# An antibody against ribosomal protein uL22

The binder, an antibody Fv, covers a face of beta strands and an adjoining helix and loop on large ribosomal subunit protein uL22 from Candidatus Portiera aleyrodidarum. This surface mixes aromatic, aliphatic, polar and charged side chains.

Target sequence: MEVIAKLCGVRLSAQKARLVANQIRGKSVYKALEILKFSSKKAAYIIKKTLKSVISNAKNKGMKIEKLIIYRIWVNEGKSFKRILPRAKGRMDRILKRTCHINIIGK

Starting design: VH: QVQLVQSGSELKKPGASVRISCKASGYTFTSYDMNWVRQAPGQGLEWMGWILTYKGESTYAQAFTGRFVFSLDTSVNTAYLQINSLEAGDTAVYYCARSDYNRPSAFDYWGQGTLVTVSS VL: QSALTQPPSASGSPGQSVTISCTGTSSDDGFLYSVSWYQQHPGSAPKLIIYEVNKRPSGVPDRFSGSKSGNTASLTVSGLQAEDEADYYCSSMGNNYYVVFGGGTKLTVL

Co-folded model of the target and the binder:
């Protein structure tokens, strides 16, 4: 029995999210939460939210959380947004705001 | 230089079994998942499922949940597809293809394919 | 019954551009977050030519490009050459998070 959760369009680069995803792939949800709890990275906070959704969905299906593992986790690149920052004398800076989509399958 | 080398073609009768091997080299075998893809003669590509190489656990597409079995031998970096109770409709080329954990629909390296012919 | 719909054929003359579409069953772009394209010549295994919508693996010429808009991904082959005559497949994840291939498009170089 599998449970799935995703978090779409988050303001986080896919590269940063994938580094954290790699740390927790294949781990129990308890071990993964421990790893994520002690990280100060934005990616860890966001992935923790997604993992908590997996746990909630698993509870709703009557699954034993003690045996729940991260079966698959992957990160898709999302749309990037250009932001314009006004500067003196009519100059405009452009910055790129990256997004991603986080997908977790628990089993 | 990543390479996936599959076993040779097979000619079988209905009801027999066949086991196709896919030997990997040039990368850490357990760092990528292995996928199996079927292509019947003149037809398109059909995803059969994957096996997680670090754990040996398989997911099968619905059409392949019975007679098809994925397995591994990590000591020789080899994935296997076994097809039991062969039917004429199993005639096809079977490919192994690896995928990155974060790009599960991107198969960057493929085996050369194994033709299985089932005829009476 | 593929969740990814491709035209069965496409054609162009040498030097021209051809675009092959790949349309998902969902109206949002989530179904096509990570679209891949494969080229398959007769008798050969498929070759990955585009991943993550618009990225090329090393060794793939830049005349192959990918894009998406809404629920449709596109592969564009510019500067068409005789060797581009092949079958082309798109791939992504379905709603059940299984891998799905499109039905394939036979590209003919006239």
């Amino acid at each position: 029995m599998e449970v799935i959760a995703k978090l779409c369009g988050v303001r986080l680069s896919a590269q940063k999210a994938r580094l954290v995803a790699n740390q927790i792939r294949g781990k129990s949800v308890y071990k993964a939460l421990e790893i994520l709890k002690f990280s100060s990275k934005k990616a860890a906070y966001i992935i923790k939210k997604t993992l908590k959704s997996v746990i909630s969905n698993a509870k709703n299906k009557g699954m034993k959380i003690e045996k729940l593992i991260i079966y698959r986790i992957w990160v898709n690149e999302g749309k990037s947004f250009k932001r314009i920052l006004p500067r003196a004398k009519g100059r405009m800076d452009r910055i790129l705001k990256r997004t991603c989509h986080i997908n977790i399958i628990g089993k | 230089q990543v390479q996936l080398v599959q076993s040779g073609s097979e000619l079988k009768k209905p009801g027999a079994s066949v086991r196709i091997s896919c030997k990997a080299s040039g990368y850490t075998f357990t760092s990528y998942d292995m996928n199996w893809v079927r292509q019947a003669p003149g037809q398109g590509l059909e995803w059969m499922g994957w096996i997680l190489t670090y754990k040996g656990e398989s997911t099968y597409a619905q059409a392949f949940t019975g007679r098809f079995v994925f397995s591994l031998d990590t000591s020789v970096n080899t994935a296997y597809l076994q097809i039991n109770s062969l039917e004429a409709g199993d005639t096809a080329v079977y490919y192994c293809a690896r995928s990155d954990y974060n790009r599960p629909s991107a198969f960057d390296y493929w085996g050369q394919g194994t033709l299985v012919t089932v005829s009476s | 019954q593929s969740a990814l719909t491709q035209p069965p054929s496409a054609s162009g003359s040498p030097g021209q551009s051809v675009t092959i579409s790949c349309t998902g069953t969902s109206s949002d772009d989530g179904f096509l977050y990570s679209v891949s394209w494969y080229q398959q010549h007769p008798g050969s295994a498929p070759k990955l030519i585009i991943y993550e919508v618009n990225k090329r693996p090393s060794g793939v010429p830049d005349r192959f490009s990918g894009s998406k808009s809404g629920n449709t991904a596109s592969l564009t082959v510019s500067g068409l050459q005789a060797e581009d005559e092949a079958d082309y497949y798109c791939s992504s994840m379905g709603n059940n998070y299984y891998v799905v291939f499109g039905g394939g498009t036979k590209l003919t170089v006239l």

All structures are computed, and each change in binding reflects how a prediction model rates the mutant's interface, not a measurement. Binder residues are marked HC (heavy chain) or LC (light chain), and unmarked residues are the target's. Numbering is sequential along each chain. Each mutant is built on, and compared with, the best design so far.

## The light-chain loops and CDR-H2

What does LC E52R/Y97F do?

Result: Predicted affinity falls sharply. LC E52 ordinarily forms a salt bridge with R18, which arginine would probably repel, while LC Y97 rests against I4, W74 and I105. The mutant cannot be placed reliably on the target, so its contacts are unknown.

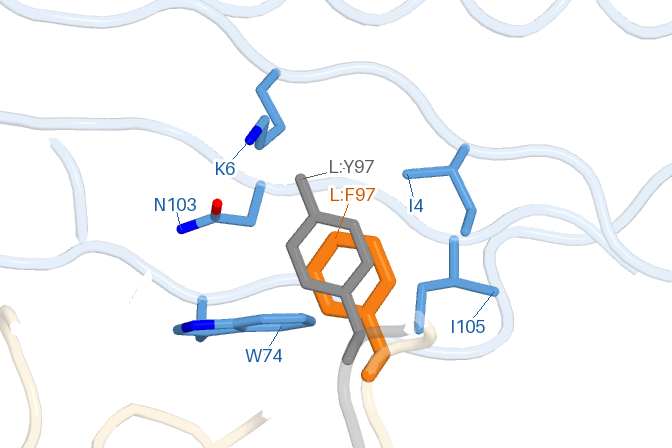
LC Y97F near target I4, W74 and I105, with the old side chain gray, the new one orange and target residues blue. The close-ups each come from a single predicted structure, whose polar contacts are dashed; the text follows the consensus of the predictions, so the two can differ.

How does HC K55L with LC S34D fare?

Result: The pair is predicted to be helpful and is carried forward. At HC 55, lysine only grazes I69, whereas leucine lies against I69 and Y71, plausibly a better match for these nonpolar surfaces. HC Y54 also gains contact with R25. LC 34 skims N76 before and after, though neither mutation is tested alone.

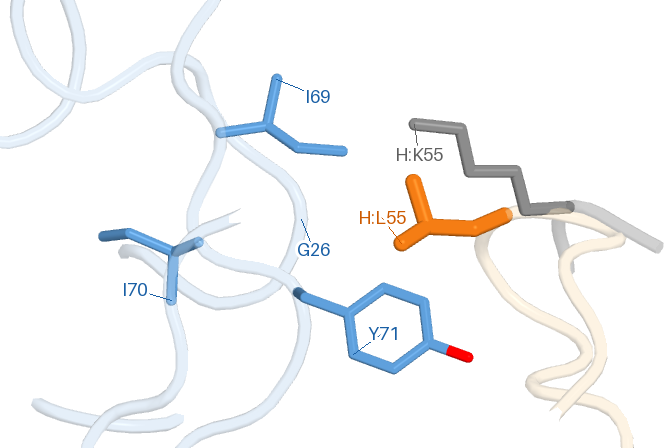
HC K55L beside target I69 and Y71.

What follows from HC Y54I with LC K55T?

Result: This mutant is predicted to bind much more weakly. HC Y54 covers R25 and G26 and hydrogen-bonds to the Y71 backbone, while isoleucine scarcely reaches R25. Threonine gives up the salt bridge from LC K55 to E77. Either loss could matter.

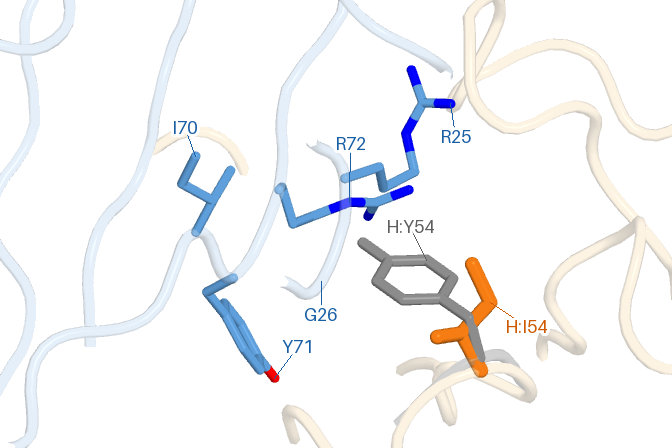
HC Y54I near target R25, G26 and Y71.

What about HC L52I/L55F?

Result: Predicted affinity falls. Both new side chains touch more of the target, HC I52 adding R72 and HC F55 adding G26. However, HC Y54 loses its hold on R25, G26 and the Y71 backbone, suggesting that its reshaped neighbours displace it.

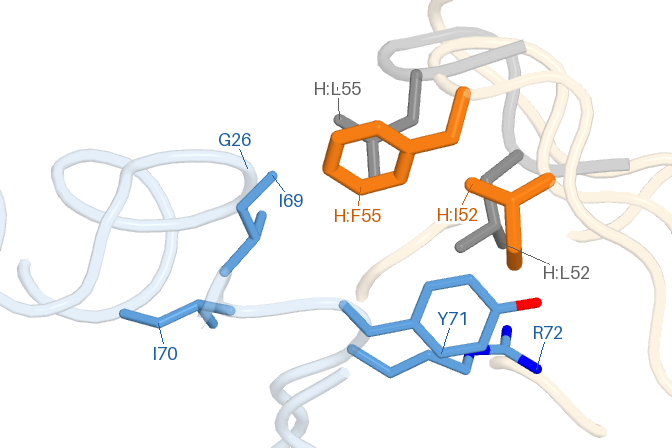
HC L52I/L55F with target G26, I69, Y71 and R72.

What does HC L52S do alone?

Result: The mutant is predicted to bind more tightly and becomes the best design so far. Serine surrenders most of leucine's contact with Y71, but hydrogen bonds appear nearby: HC E57 to Y71 and HC S58 to K107, both involving backbone, and HC T59 to E2. A smaller residue may let CDR-H2 settle differently, although HC Y54 and HC N102 lose some contacts.

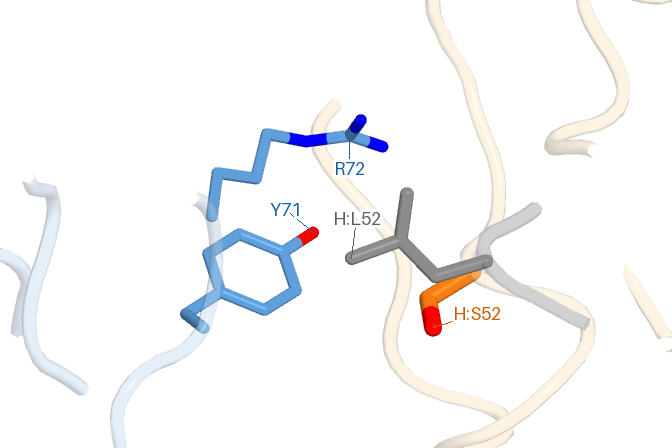
HC L52S beside target Y71 and R72.

## CDR-H3 and the neighbouring light-chain loops

How does LC Y33L/E52H fare?

Result: The pair is predicted to be very harmful. Leucine still meets N76 and H101, but histidine cannot replace glutamate's salt bridge to R18. LC K55 also loses its bridge to E77, and LC D34 its hydrogen bond to N76, so a weakened polar network is a likely cause.

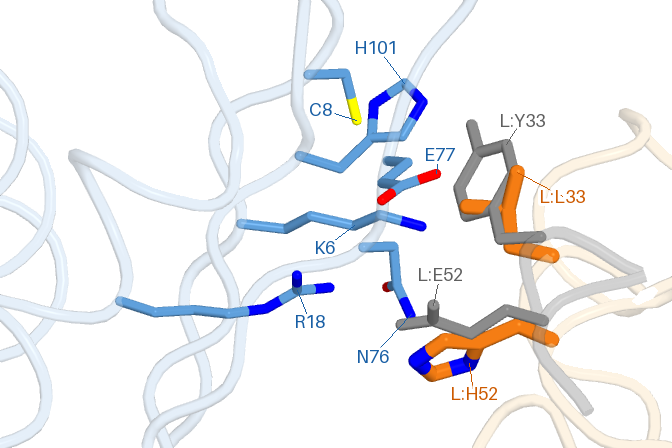
LC Y33L/E52H with target R18, N76, E77 and H101.

What comes of HC P104L with LC Y97N?

Result: Binding is predicted to weaken. Leucine keeps proline's contact with W74 and adds R72, but the small, polar asparagine only brushes the I4 and W74 patch that tyrosine covers. HC N102 also loses its hydrogen bonds to N22 and R25, while gaining one to the V75 backbone.

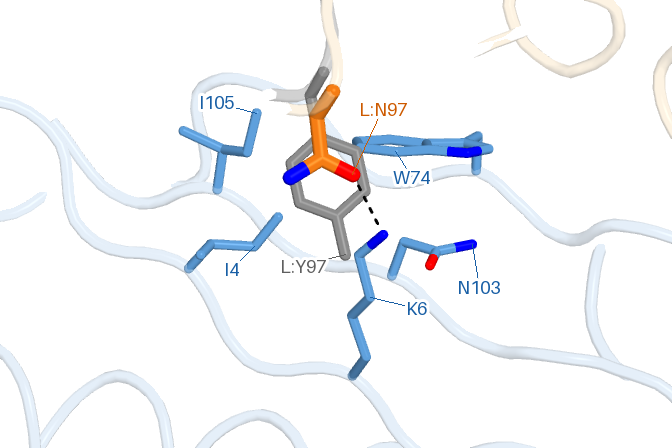
LC Y97N near target I4, K6 and W74.

What does HC S58G/Y101D do?

Result: Predicted affinity drops. Aspartate adds a salt bridge to the existing contact with R25, and glycine adds a backbone hydrogen bond with Y71, while LC D34 parts from N76. These contacts do not clearly explain the drop.

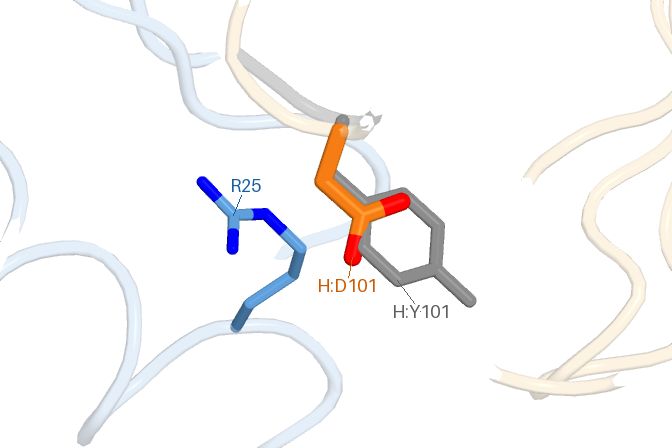
HC Y101D beside target R25.

And HC Y101Q with LC L32Y?

Result: Predicted affinity rises, and both mutations are kept. Glutamine lies against R25 as tyrosine does, and LC 32 has no lasting target contact in either form. The one gain is a backbone hydrogen bond between LC D29 and K6, so the benefit may be indirect and cannot be assigned to either mutation.

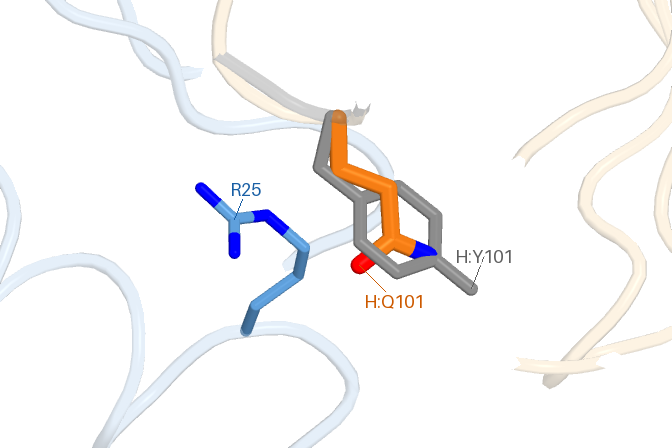
HC Y101Q beside target R25.

What happens with LC D29E?

Result: It is predicted to be harmless but brings no gain, and is not kept. The longer glutamate has no stable partner, and the backbone hydrogen bond with K6 disappears, suggesting that this bond contributes little.

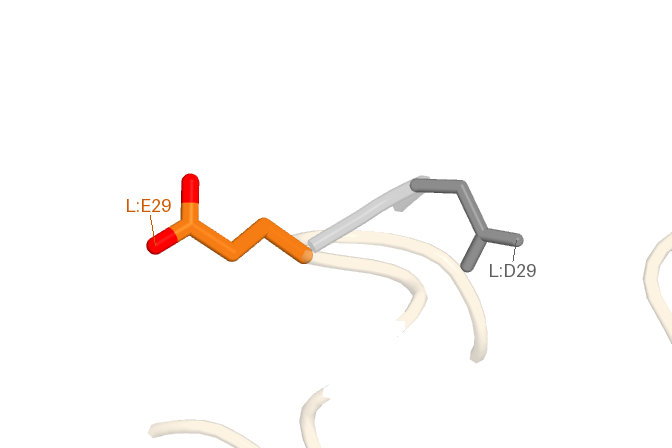
LC D29E, with the old binder overlaid on the new pose and no target residue near enough to draw.

## Around Y71, the helix and W74

How does HC T59F fare?

Result: The mutant is predicted to bind more weakly. Threonine hydrogen-bonds to E2 and Y71, whereas phenylalanine, which has no hydroxyl, merely leans on E2.

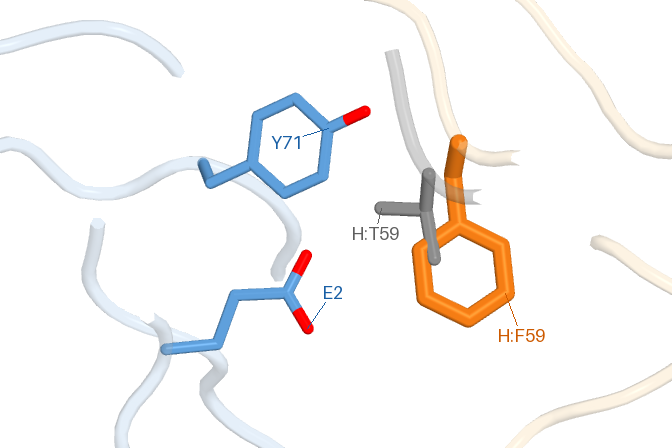
HC T59F with target E2 and Y71.

What about HC T59V?

Result: Predicted affinity falls steeply. Valine touches Y71 but makes none of threonine's hydrogen bonds. Since the two side chains are nearly the same shape, the hydroxyl is probably what counts here.

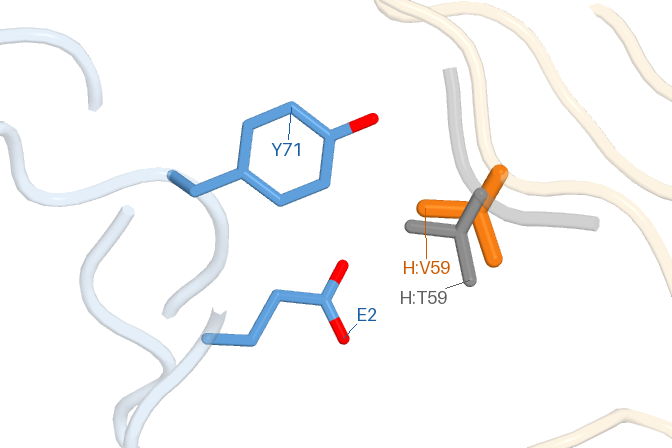
HC T59V with target E2 and Y71.

What does HC N102K do?

Result: It is predicted to be strongly harmful. This CDR-H3 asparagine sits against R18 and hydrogen-bonds to N22 and R25. Lysine only touches N22, and its positive charge is probably unwelcome near two arginines. HC Y54 also leaves G26.

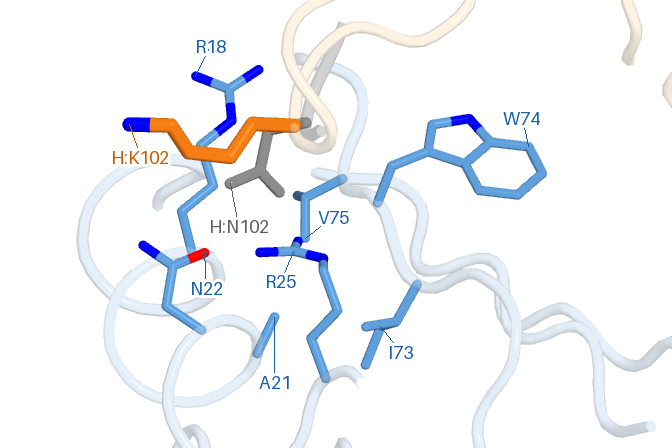
HC N102K among target R18, N22 and R25.

What follows from HC S52L/T59F?

Result: Predicted affinity is about unchanged, and the best design so far stands. HC 59 loses its hydrogen bonds, but leucine regains contact with Y71, HC Y54 recovers R25 and the Y71 backbone, and LC Y97 gains a backbone hydrogen bond with R72. Because HC T59F alone is predicted to be harmful, leucine seems to support an arrangement that depends less on threonine.

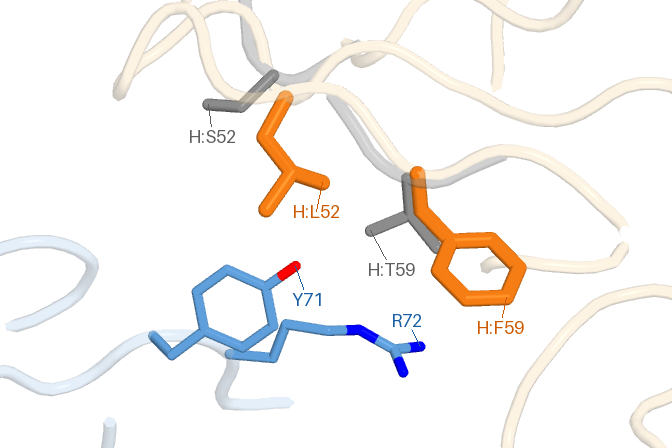
HC S52L/T59F near target Y71 and R72, with the old binder overlaid on the new pose.

And HC T59F with LC V99I?

Result: Weaker binding is predicted. Phenylalanine touches E2 and Y71 without threonine's hydrogen bonds. LC 99 has no settled contact as valine or isoleucine, and the outcome resembles that of HC T59F alone.

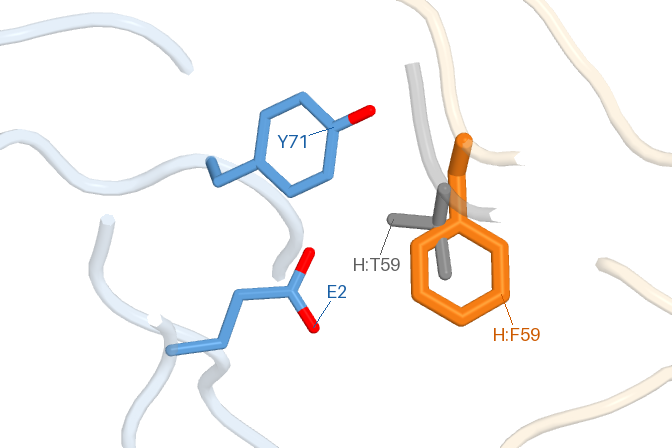
HC T59F beside target E2 and Y71.

How does HC P104L with LC Y97V fare?

Result: The pair is predicted to be harmful. Leucine again adds R72, and valine keeps I4 and W74 while adding I105. Only the bond between LC D29 and K6 is lost, so the contacts explain little. Proline's rigidity or tyrosine's broad ring may matter, but neither is changed alone.

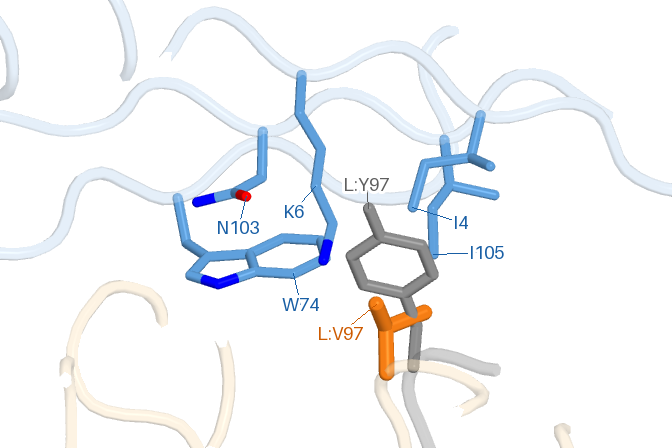
LC Y97V near target I4, W74 and I105.

## The whole interface

The best design overall carries HC L52S/K55L/Y101Q and LC L32Y/S34D. Its interface is modelled with confidence, and it is predicted to bind far more tightly than the starting design.

Final design: VH: QVQLVQSGSELKKPGASVRISCKASGYTFTSYDMNWVRQAPGQGLEWMGWISTYLGESTYAQAFTGRFVFSLDTSVNTAYLQINSLEAGDTAVYYCARSDQNRPSAFDYWGQGTLVTVSS VL: QSALTQPPSASGSPGQSVTISCTGTSSDDGFYYDVSWYQQHPGSAPKLIIYEVNKRPSGVPDRFSGSKSGNTASLTVSGLQAEDEADYYCSSMGNNYYVVFGGGTKLTVL

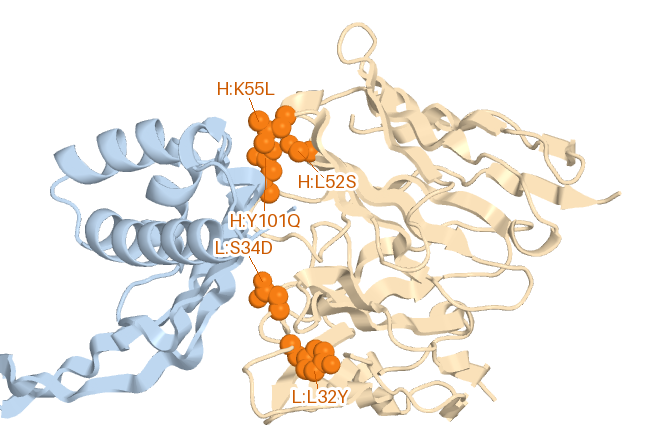
The final complex, with the target pale blue, the binder pale orange and the changed side chains as orange spheres.

Around Y71, the predictions favor leucine at HC 55 against I69 and Y71, and a small serine at HC 52 paired with a hydrogen-bonding threonine at HC 59. Near the helix, they favor neutral amides: asparagine at HC 102 and, less certainly, glutamine at HC 101. Paired mutations also support keeping tyrosine at HC 54, HC P104 and LC Y97 over W74, and the salt bridges from LC E52 to R18 and LC K55 to E77.

The predictions argue against adding positive charge near R18 and R25, or removing the HC 59 hydroxyl while HC 52 is serine. Extra contacts alone are a poor guide, especially when they cost other binder residues their hydrogen bonds.